# Nanobody substitutions against an Entamoeba histolytica NadR/Ttd14 AAA domain-containing protein

The target is a NadR/Ttd14 AAA domain-containing protein from Entamoeba histolytica.

Target sequence: MKYQQFIVITGGVGVGKSTLIHNLKRSLPKKERIFIKEYIDFKPSTGKKMLEETLKGKGSMYELQLFIIDCFKEQLERAKQMKYVIMERKLMTFILHMVFQDLMK

Starting nanobody, numbered sequentially: QVQLQESGGGLVQAGGSLRLSCTYSGQTSSIYILGWFRQAPGKERETVATIYKRIGVTQYADAVKGRFTISRDNAKDTVYLEMNSLKPEDTAVYYCASSSTYYARGPWDNWGQGTQVTVSS

In silico complex, binder last:
């Protein structure tokens, strides 16, 4: 069994999150780490299209939610092979609720 | 760039069961949704069931709810349709399809050749 380290980034707007993320990227080997991203950053082309269509009433909020969940599951599948998994606290909270609630059924 | 192949069709008596399989290949990482569709003679092709490949969420046409089950085995690149309590009105050519969009309403990009299901009285 491999040991993994979860690095949770906390804090409010303007507390240097970008600097911390930059330093983690420099310190951690790229092939051993993954930064978990929101859907809009993970798959920006598809994510922007779906968000725009939902806002215009042409898309479905339900389908957007399924896409958001799929993006997190895809990243978590990749993360199984990583020594370091880095995420912001708000994403960890969302992922935990997703895993322990019926909205995945 | 996605190829789909259906199998498992045939003749079955009303009340019987049948399991369809669809193996997909090619650019399978582009697949978000898999689906089963059917077309009876003289009718338009209709959605039977869909499944979101990674998350496993399913949707069913009202006419098949409680009788049909869509499932997938991502390790085998295969999607299934288990059909129970079959009725003569389920007689149709059944098609497997995939979508590279996240919308179950379509468009559906790739289609198999179809497999005939005939349900006799």
């Amino acid at each position: 069994m491999k040991y993994q380290q979860f690095i949770v980034i906390t804090g409010g707007v303007g507390v240097g999150k970008s600097t911390l993320i930059h330093n983690l990227k420099r310190s951690l080997p790229k092939k051993e780490r993954i930064f978990i991203k929101e859907y809009i950053d993970f798959k920006p082309s598809t994510g922007k299209k779906m968000l725009e269509e939902t806002l215009k009433g042409k898309g479905s909020m339900y389908e957007l939610q399924l896409f958001i969940i799929d993006c997190f599951k895809e990243q978590l599948e990749r993360a199984k092979q990583m020594k370091y998994v880095i995420m912001e606290r708000k994403l960890m909270t969302f992922i935990l609720h997703m895993v322990f609630q019926d909205l995945m059924k | 760039q996605v190829q789909l192949q259906e199998s498992g069709g045939g003749l079955v008596q009303a009340g019987g069961s049948l399991r369809l399989s669809c193996t997909y290949s090619g650019q399978t990482s582009s697949i978000y949704i898999l689906g089963w569709f059917r077309q009876a003679p003289g009718k338009e092709r209709e959605t039977v069931a869909t499944i979101y490949k990674r998350i496993g969420v399913t949707q069913y046409a009202d006419a098949v709810k409680g009788r049909f089950t869509i499932s997938r085995d991502n390790a085998k690149d295969t999607v299934y349709l288990e059909m129970n309590s079959l009725k003569p009105e389920d007689t149709a050519v059944y098609y497997c399809a995939s979508s590279s969009t996240y919308y179950a309403r379509g468009p559906w990009d790739n289609w198999g050749q179809g497999t005939q299901v005939t349900v006799s009285s």

All structures and binding effects are predictions from a model, plausible estimates rather than measurements.

## Step 1. Y103F/A104Y

In the binder's CDR3, Tyr103 contacts target Met50, Glu53 and Glu63, and the Ala104 backbone hydrogen-bonds to Glu63. The pair is predicted to diminish binding sharply, so the starting design remains the parent sequence. No reliable pose emerges; a bulky ring at 104 may crowd the backbone bond.

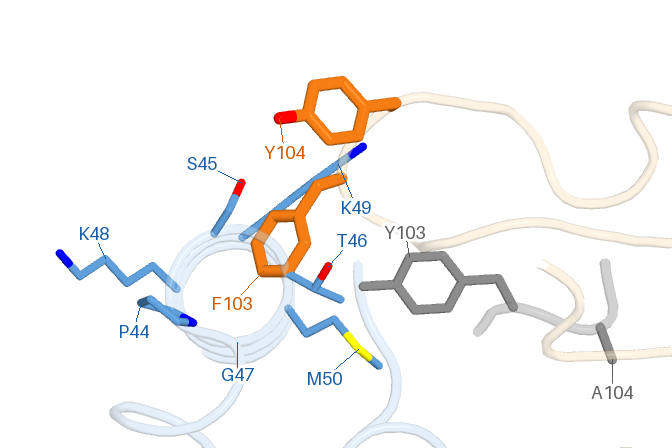
Y103F/A104Y overlaid on the parent pose near target Lys49 and Met50, with old side chains gray, new ones orange and target residues blue. The close-ups each come from a single predicted structure, whose polar contacts are dashed; some don't hold up in repeat predictions, and the text doesn't count them.

## Step 2. R54K/Y102M

Binder Arg54, in CDR2, forms salt bridges with target Asp70, Glu74 and Glu77. Binder Tyr102 lies against target Met50, Leu66 and Phe67 and hydrogen-bonds to Asp70. The variant scores far below the parent sequence and is dropped. Its placement is uncertain, but lysine offers fewer hydrogen-bond donors than arginine, and methionine lacks tyrosine's ring and hydroxyl.

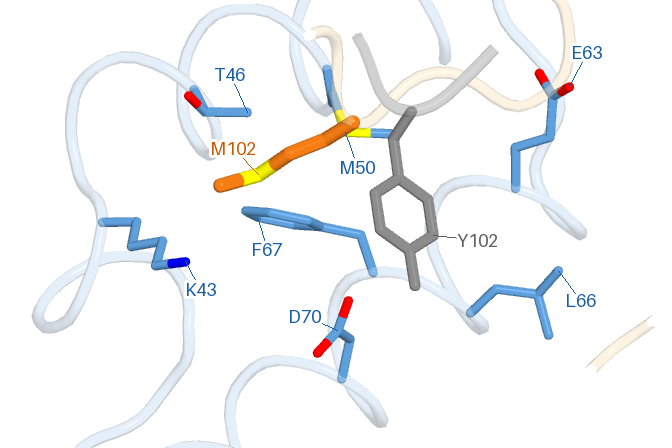
Y102M overlaid on the parent pose near target Met50, Phe67 and Asp70.

## Step 3. I55R/Y102L

Binder Ile55 (CDR2) and Tyr102 both rest on target Leu66 and Asp70. The modelled interaction gets much weaker, and the parent sequence stays. No dependable pose results. Arginine may suit Leu66 poorly at this position, while leucine cannot hydrogen-bond to Asp70 through its side chain.

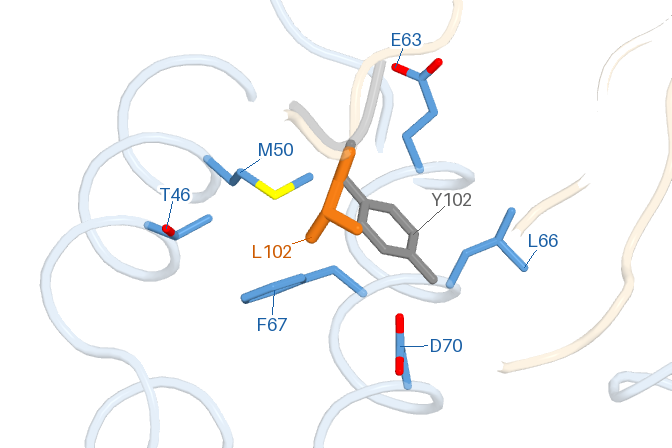
Y102L overlaid on the parent pose near target Leu66, Phe67 and Asp70.

## Step 4. Y52I/R54E/Y102N

Binder Tyr52 (CDR2) and Tyr102 cover target Leu66, while Arg54 pairs with three target carboxylates. This variant is expected to be a much weaker binder and is discarded. The model cannot place it confidently; repulsion between the new glutamate and those acids is one plausible cause.

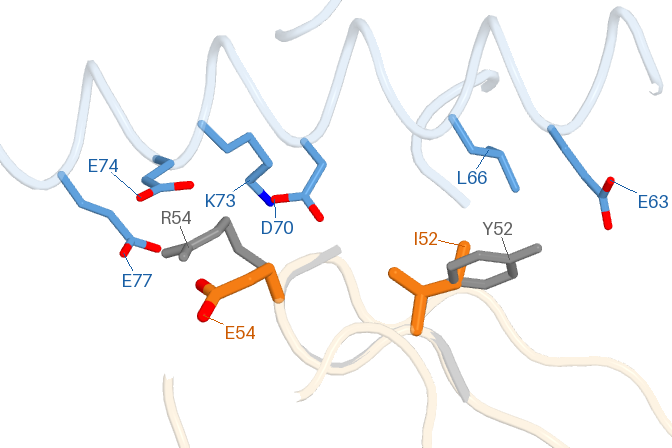
R54E/Y52I overlaid on the parent pose near target Leu66, Asp70, Glu74 and Glu77.

## Step 5. I55Y/Y102R

The binder's Ile55 and Tyr102, which share target Leu66, change again. Predicted binding falls steeply, leaving the parent sequence in place. With no credible pose, one can only suspect that arginine poorly replaces a ring against target Met50 and Phe67, or that tyrosine is too large at 55.

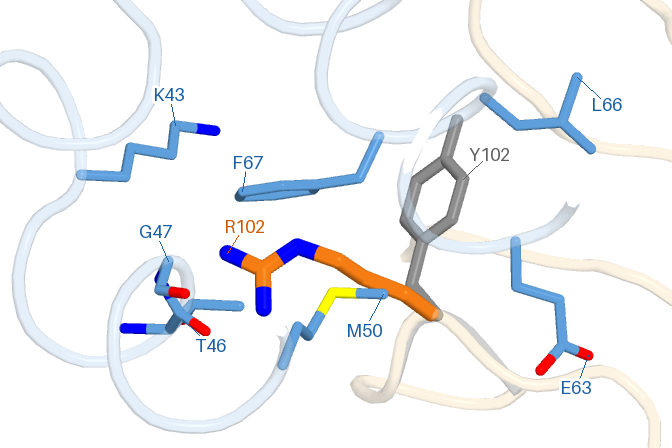
Y102R overlaid on the parent pose near target Met50, Leu66 and Phe67.

## Step 6. I55Q/A104N

Binder Ile55 touches target Leu66 and Asp70, and Ala104 meets target Glu63 through its backbone. The pair scores far below the parent sequence and is not kept. The pose is unresolved, though polar amides may fit badly where aliphatic side chains sat.

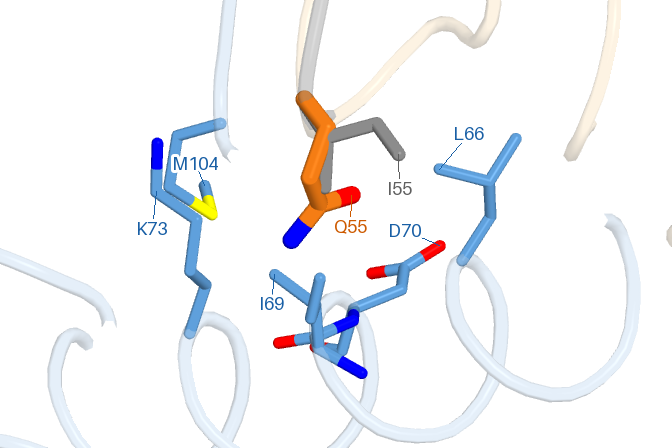
I55Q overlaid on the parent pose near target Leu66, Ile69 and Asp70.

## Step 7. K53R/Y103S/R105S

On the binder, Lys53 (CDR2) has no lasting target contact, Tyr103 hydrogen-bonds to target Glu53, and Arg105 (CDR3) pairs with target Glu63. Together the substitutions are predicted to diminish binding greatly and are set aside. No trustworthy pose is found. Leaving Glu63 without a positive partner may contribute.

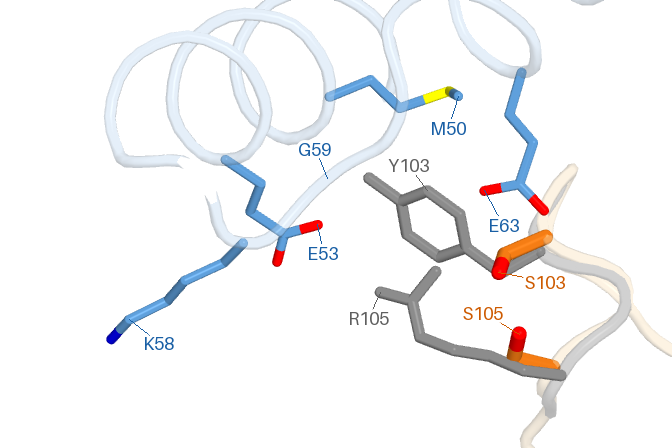
Y103S/R105S overlaid on the parent pose near target Glu53 and Glu63.

## Step 8. R54V/Y103S

Binder Arg54 bridges target Asp70, Glu74 and Glu77, and Tyr103 lies on target Met50, Glu53 and Glu63. The variant scores about level with the parent sequence, which is retained.

Val54 touches only Asp70, and Ser103 just grazes Glu63. Binder Ile55 loses its contacts, while Tyr32 (CDR1) trades its hydrogen bond to target Lys43 for one to Thr46. The contacts do not explain why so many losses cost so little.

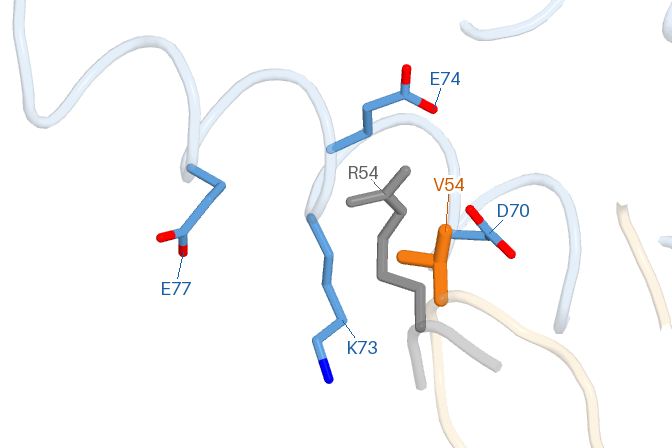
R54V beside target Asp70, Lys73, Glu74 and Glu77.

## Step 9. Y32W/Y102K/A104N

Binder Tyr32 hydrogen-bonds to target Lys43 and shares Phe67 with Tyr102, while the Ala104 backbone holds target Glu63. A weaker binder is expected, so the parent sequence stands. The variant has no well-defined pose; altering both rings on Phe67 may disturb that hydrophobic contact.

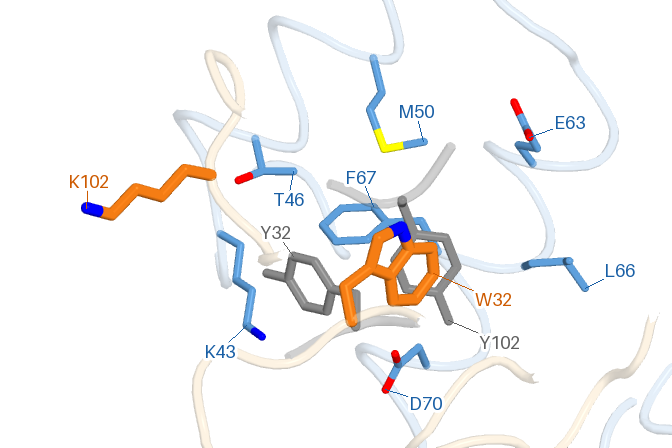
Y32W/Y102K overlaid on the parent pose near target Lys43, Phe67 and Asp70.

## Step 10. Y52R/Y103S

Binder Tyr52 touches only target Leu66, whereas Tyr103 spans target Met50, Glu53 and Glu63. The pair is predicted to boost binding greatly and becomes the parent sequence.

Arg52 keeps the Leu66 contact and adds a salt bridge to Glu63, to which Ser103 hydrogen-bonds. The binder's Arg54 backbone also bonds to target Lys73, and Ile55 reaches target Ile69. Arginine probably suits position 52 because its aliphatic stem can cover the leucine while its charged tip meets the acid, although its effect is not isolated.

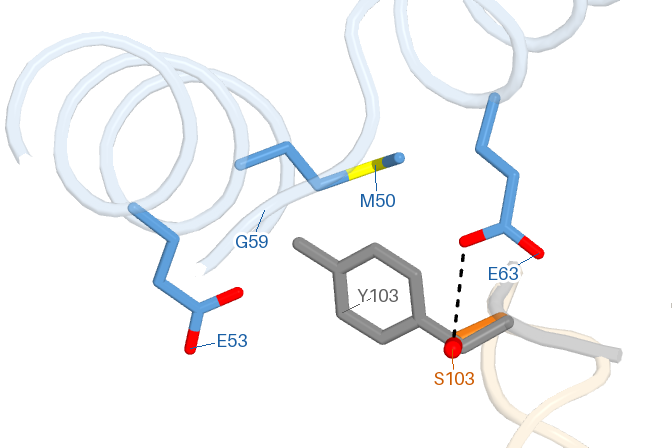
Y103S beside target Met50, Glu53 and Glu63.

## Step 11. R54S/R105G

Binder Arg54 pairs with target Asp70, Glu74 and Glu77, and Arg105 with Glu63. The modelled interaction becomes far weaker, and the step 10 sequence is kept. Ser54 hydrogen-bonds to Asp70 and retains the backbone bond to target Lys73, but Gly105 makes no stable contact. Losing the salt bridges at both sites is the likely cost.

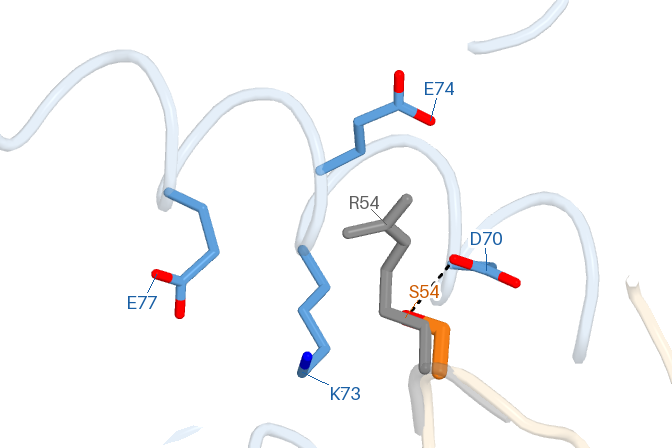
R54S beside target Asp70, Lys73, Glu74 and Glu77.

## Step 12. I55S/V57L/A104S

Binder Ile55 covers target Leu66, Ile69 and Asp70, Val57 (CDR2) adjoins Leu66, and Ala104 bonds to target Glu63. Scoring far below the parent sequence, the variant is dropped. It cannot be positioned reliably, perhaps because serine at 55 gives up hydrophobic cover.

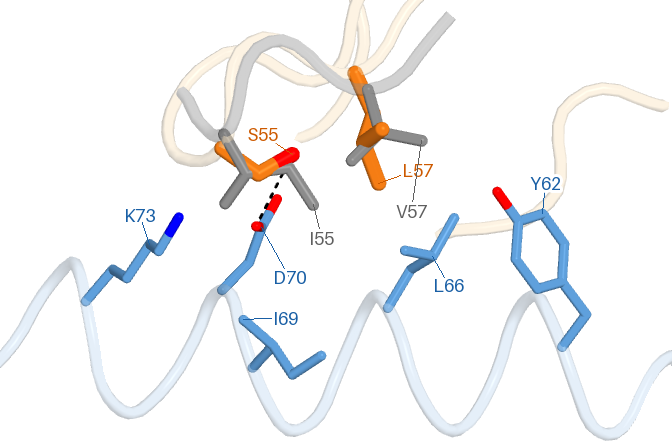
I55S/V57L beside target Tyr62, Leu66 and Ile69.

## Step 13. R54W/I55N/S103R

Binder Arg54 and Ile55 flank target Asp70, and Ser103 hydrogen-bonds to target Glu63. The combination is predicted to diminish binding heavily and is not adopted.

Trp54 lies across the three acids without salt bridges, and Asn55 swaps packing for hydrogen bonds. Arg103 pairs with target Glu53 and Glu63, but the binder's Tyr32 and Ala104 lose their bonds to target Lys43 and Glu63, respectively. The CDR2 losses may outweigh any gain at 103.

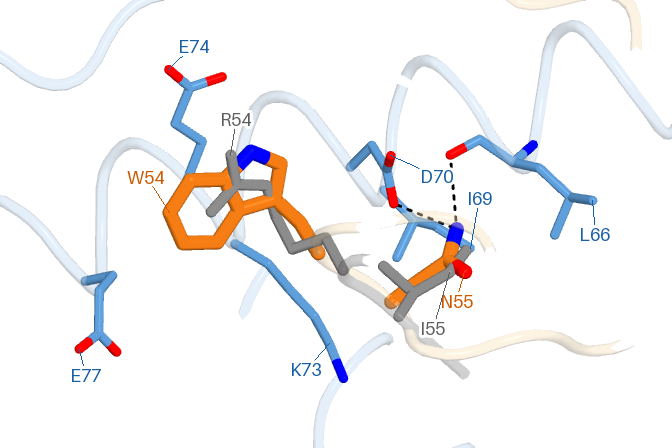
R54W/I55N beside target Leu66, Asp70, Glu74 and Glu77.

## Step 14. R54A/A104S

Binder Arg54 engages target Asp70, Lys73, Glu74 and Glu77, and Ala104 bonds to Glu63. A much weaker binder is expected, and the parent sequence is unchanged. No convincing pose forms. Alanine cannot make the salt bridges, though the serine may also matter.

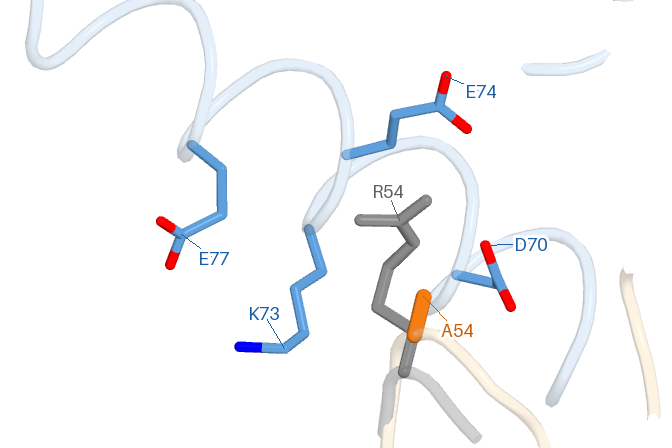
R54A beside target Asp70, Glu74 and Glu77.

## Step 15. S29G/R54V

Binder Ser29 (CDR1) has no persistent target contact, while Arg54 occupies the acidic cluster around target Glu74. This pair scores far below the parent sequence and is discarded.

Gly29 remains out of contact, and Val54 touches target Asp70 and Lys73 without salt bridges. Their loss is the apparent cause, but valine was tolerated in step 8, so the surrounding sequence or the added flexibility of glycine probably matters too.

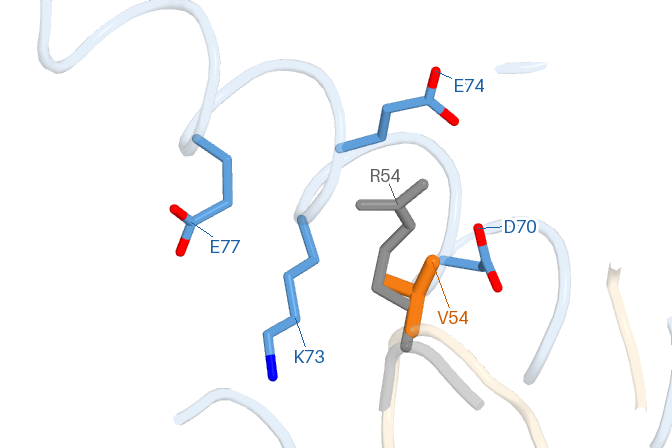
R54V beside target Asp70, Lys73, Glu74 and Glu77.

## Step 16. R52L/R54Y/I55F

Binder Arg52 pairs with target Glu63, Arg54 with the acidic cluster, and Ile55 covers target Leu66 and Ile69. The modelled interaction weakens drastically, so the parent sequence holds. The pose is indeterminate, plausibly because CDR2 loses two positive charges facing an acidic helix.

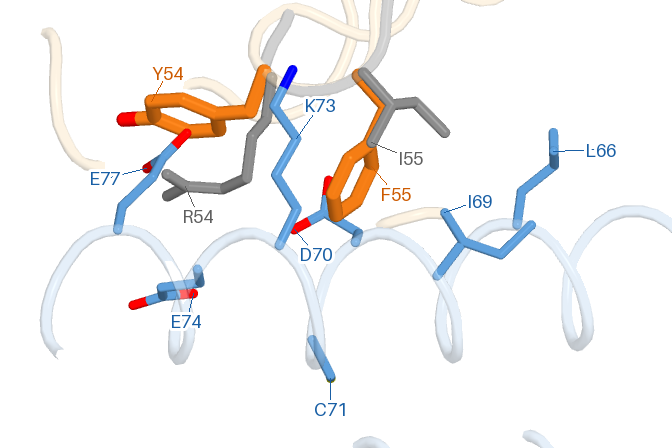
R54Y/I55F overlaid on the parent pose near target Leu66, Asp70, Glu74 and Glu77.

## Step 17. R52K/V57I/Y102H

Binder Arg52, Val57 and Tyr102 all touch target Leu66; Arg52 also reaches Glu63, and Tyr102 reaches Met50, Phe67 and Asp70. These substitutions are predicted to diminish binding markedly and are not carried forward.

The nanobody shifts. Lys52 misses Glu63, Ile57 moves to target Tyr62, and His102 keeps the Asp70 hydrogen bond but leaves Met50. Binder Arg54 loses some packing as CDR1 gains contacts. Side-chain reach and shape thus seem to matter even when the chemistry is similar.

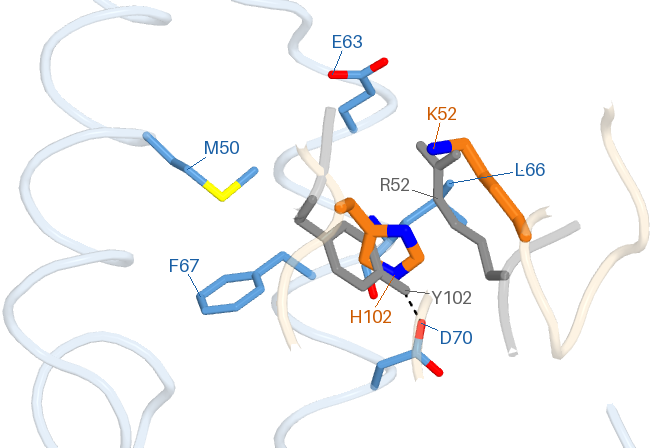
Y102H/R52K beside target Met50, Glu63, Leu66 and Asp70.

## Step 18. T101N/S103R/R105K

In the binder's CDR3, Thr101 has no steady contact, while Ser103 and Arg105 both engage target Glu63. The variant is expected to be a stronger binder and becomes the parent sequence.

Arg103 forms salt bridges with target Glu53 and Glu63, lies against Met50 and Gly59, and hydrogen-bonds to Thr54 and the backbones of Met50 and Ser60. Asn101 only brushes target Lys49, Lys105 has no lasting contact, and Ile55 leaves target Ile69. The arginine network probably drives the gain, here with CDR2 unaltered, unlike step 13.

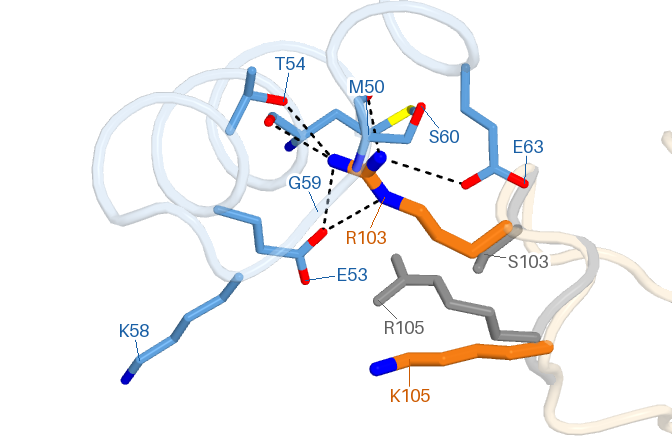
S103R/R105K beside target Met50, Glu53, Thr54, Ser60 and Glu63.

## Step 19. N101D/R103K

Binder Asn101 grazes target Lys49, and Arg103 bridges target Glu53 and Glu63. The pair scores below the parent sequence and is dropped. Asp101 makes no stable contact. Lys103 keeps only the Glu53 salt bridge and packing on Glu63, and approaches the like-charged Lys49. A single amino group apparently cannot reproduce arginine's many hydrogen bonds.

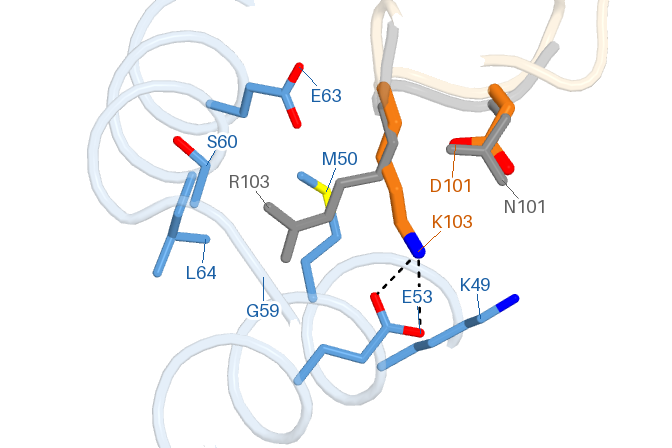
R103K/N101D beside target Lys49, Glu53 and Glu63.

## What the predictions favor

The best design comes from step 18 and carries Y52R/T101N/Y103R/R105K relative to the start. It is predicted to bind far more strongly than the starting nanobody, with moderate confidence in the interface.

Final sequence: QVQLQESGGGLVQAGGSLRLSCTYSGQTSSIYILGWFRQAPGKERETVATIRKRIGVTQYADAVKGRFTISRDNAKDTVYLEMNSLKPEDTAVYYCASSSNYRAKGPWDNWGQGTQVTVSS

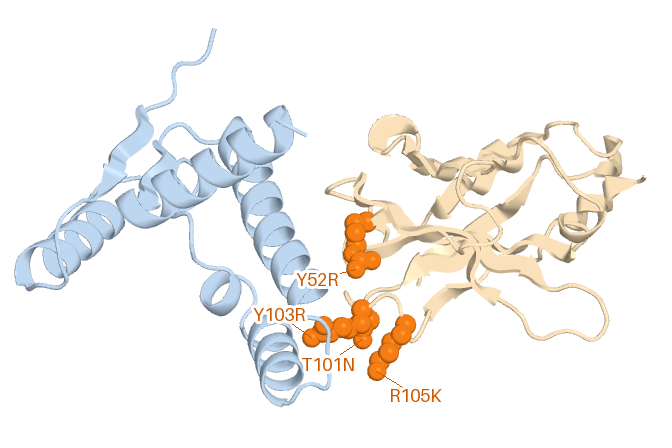
The final complex, with the target pale blue, the binder pale orange and side chains that differ from the start as orange spheres.

The predictions favor arginines facing the target's acids: binder position 52 at Glu63, 103 at Glu53 and Glu63, and 54 at Asp70, Glu74 and Glu77. Between them, the target's Met50, Leu66 and Phe67 are best served by binder Tyr102, which also hydrogen-bonds to Asp70, with aliphatic Ile55 and Val57 on Leu66. Binder Tyr32 adds contacts with target Phe67 and Lys43, and a small Ala104 offers its backbone to Glu63.

Because substitutions always came in groups, individual contributions remain inferences. With that caveat, the predictions argue against replacing binder Tyr102, Ile55 or Ala104, removing positive charge from CDR2, or treating lysine as equivalent to arginine at 52, 54 or 103.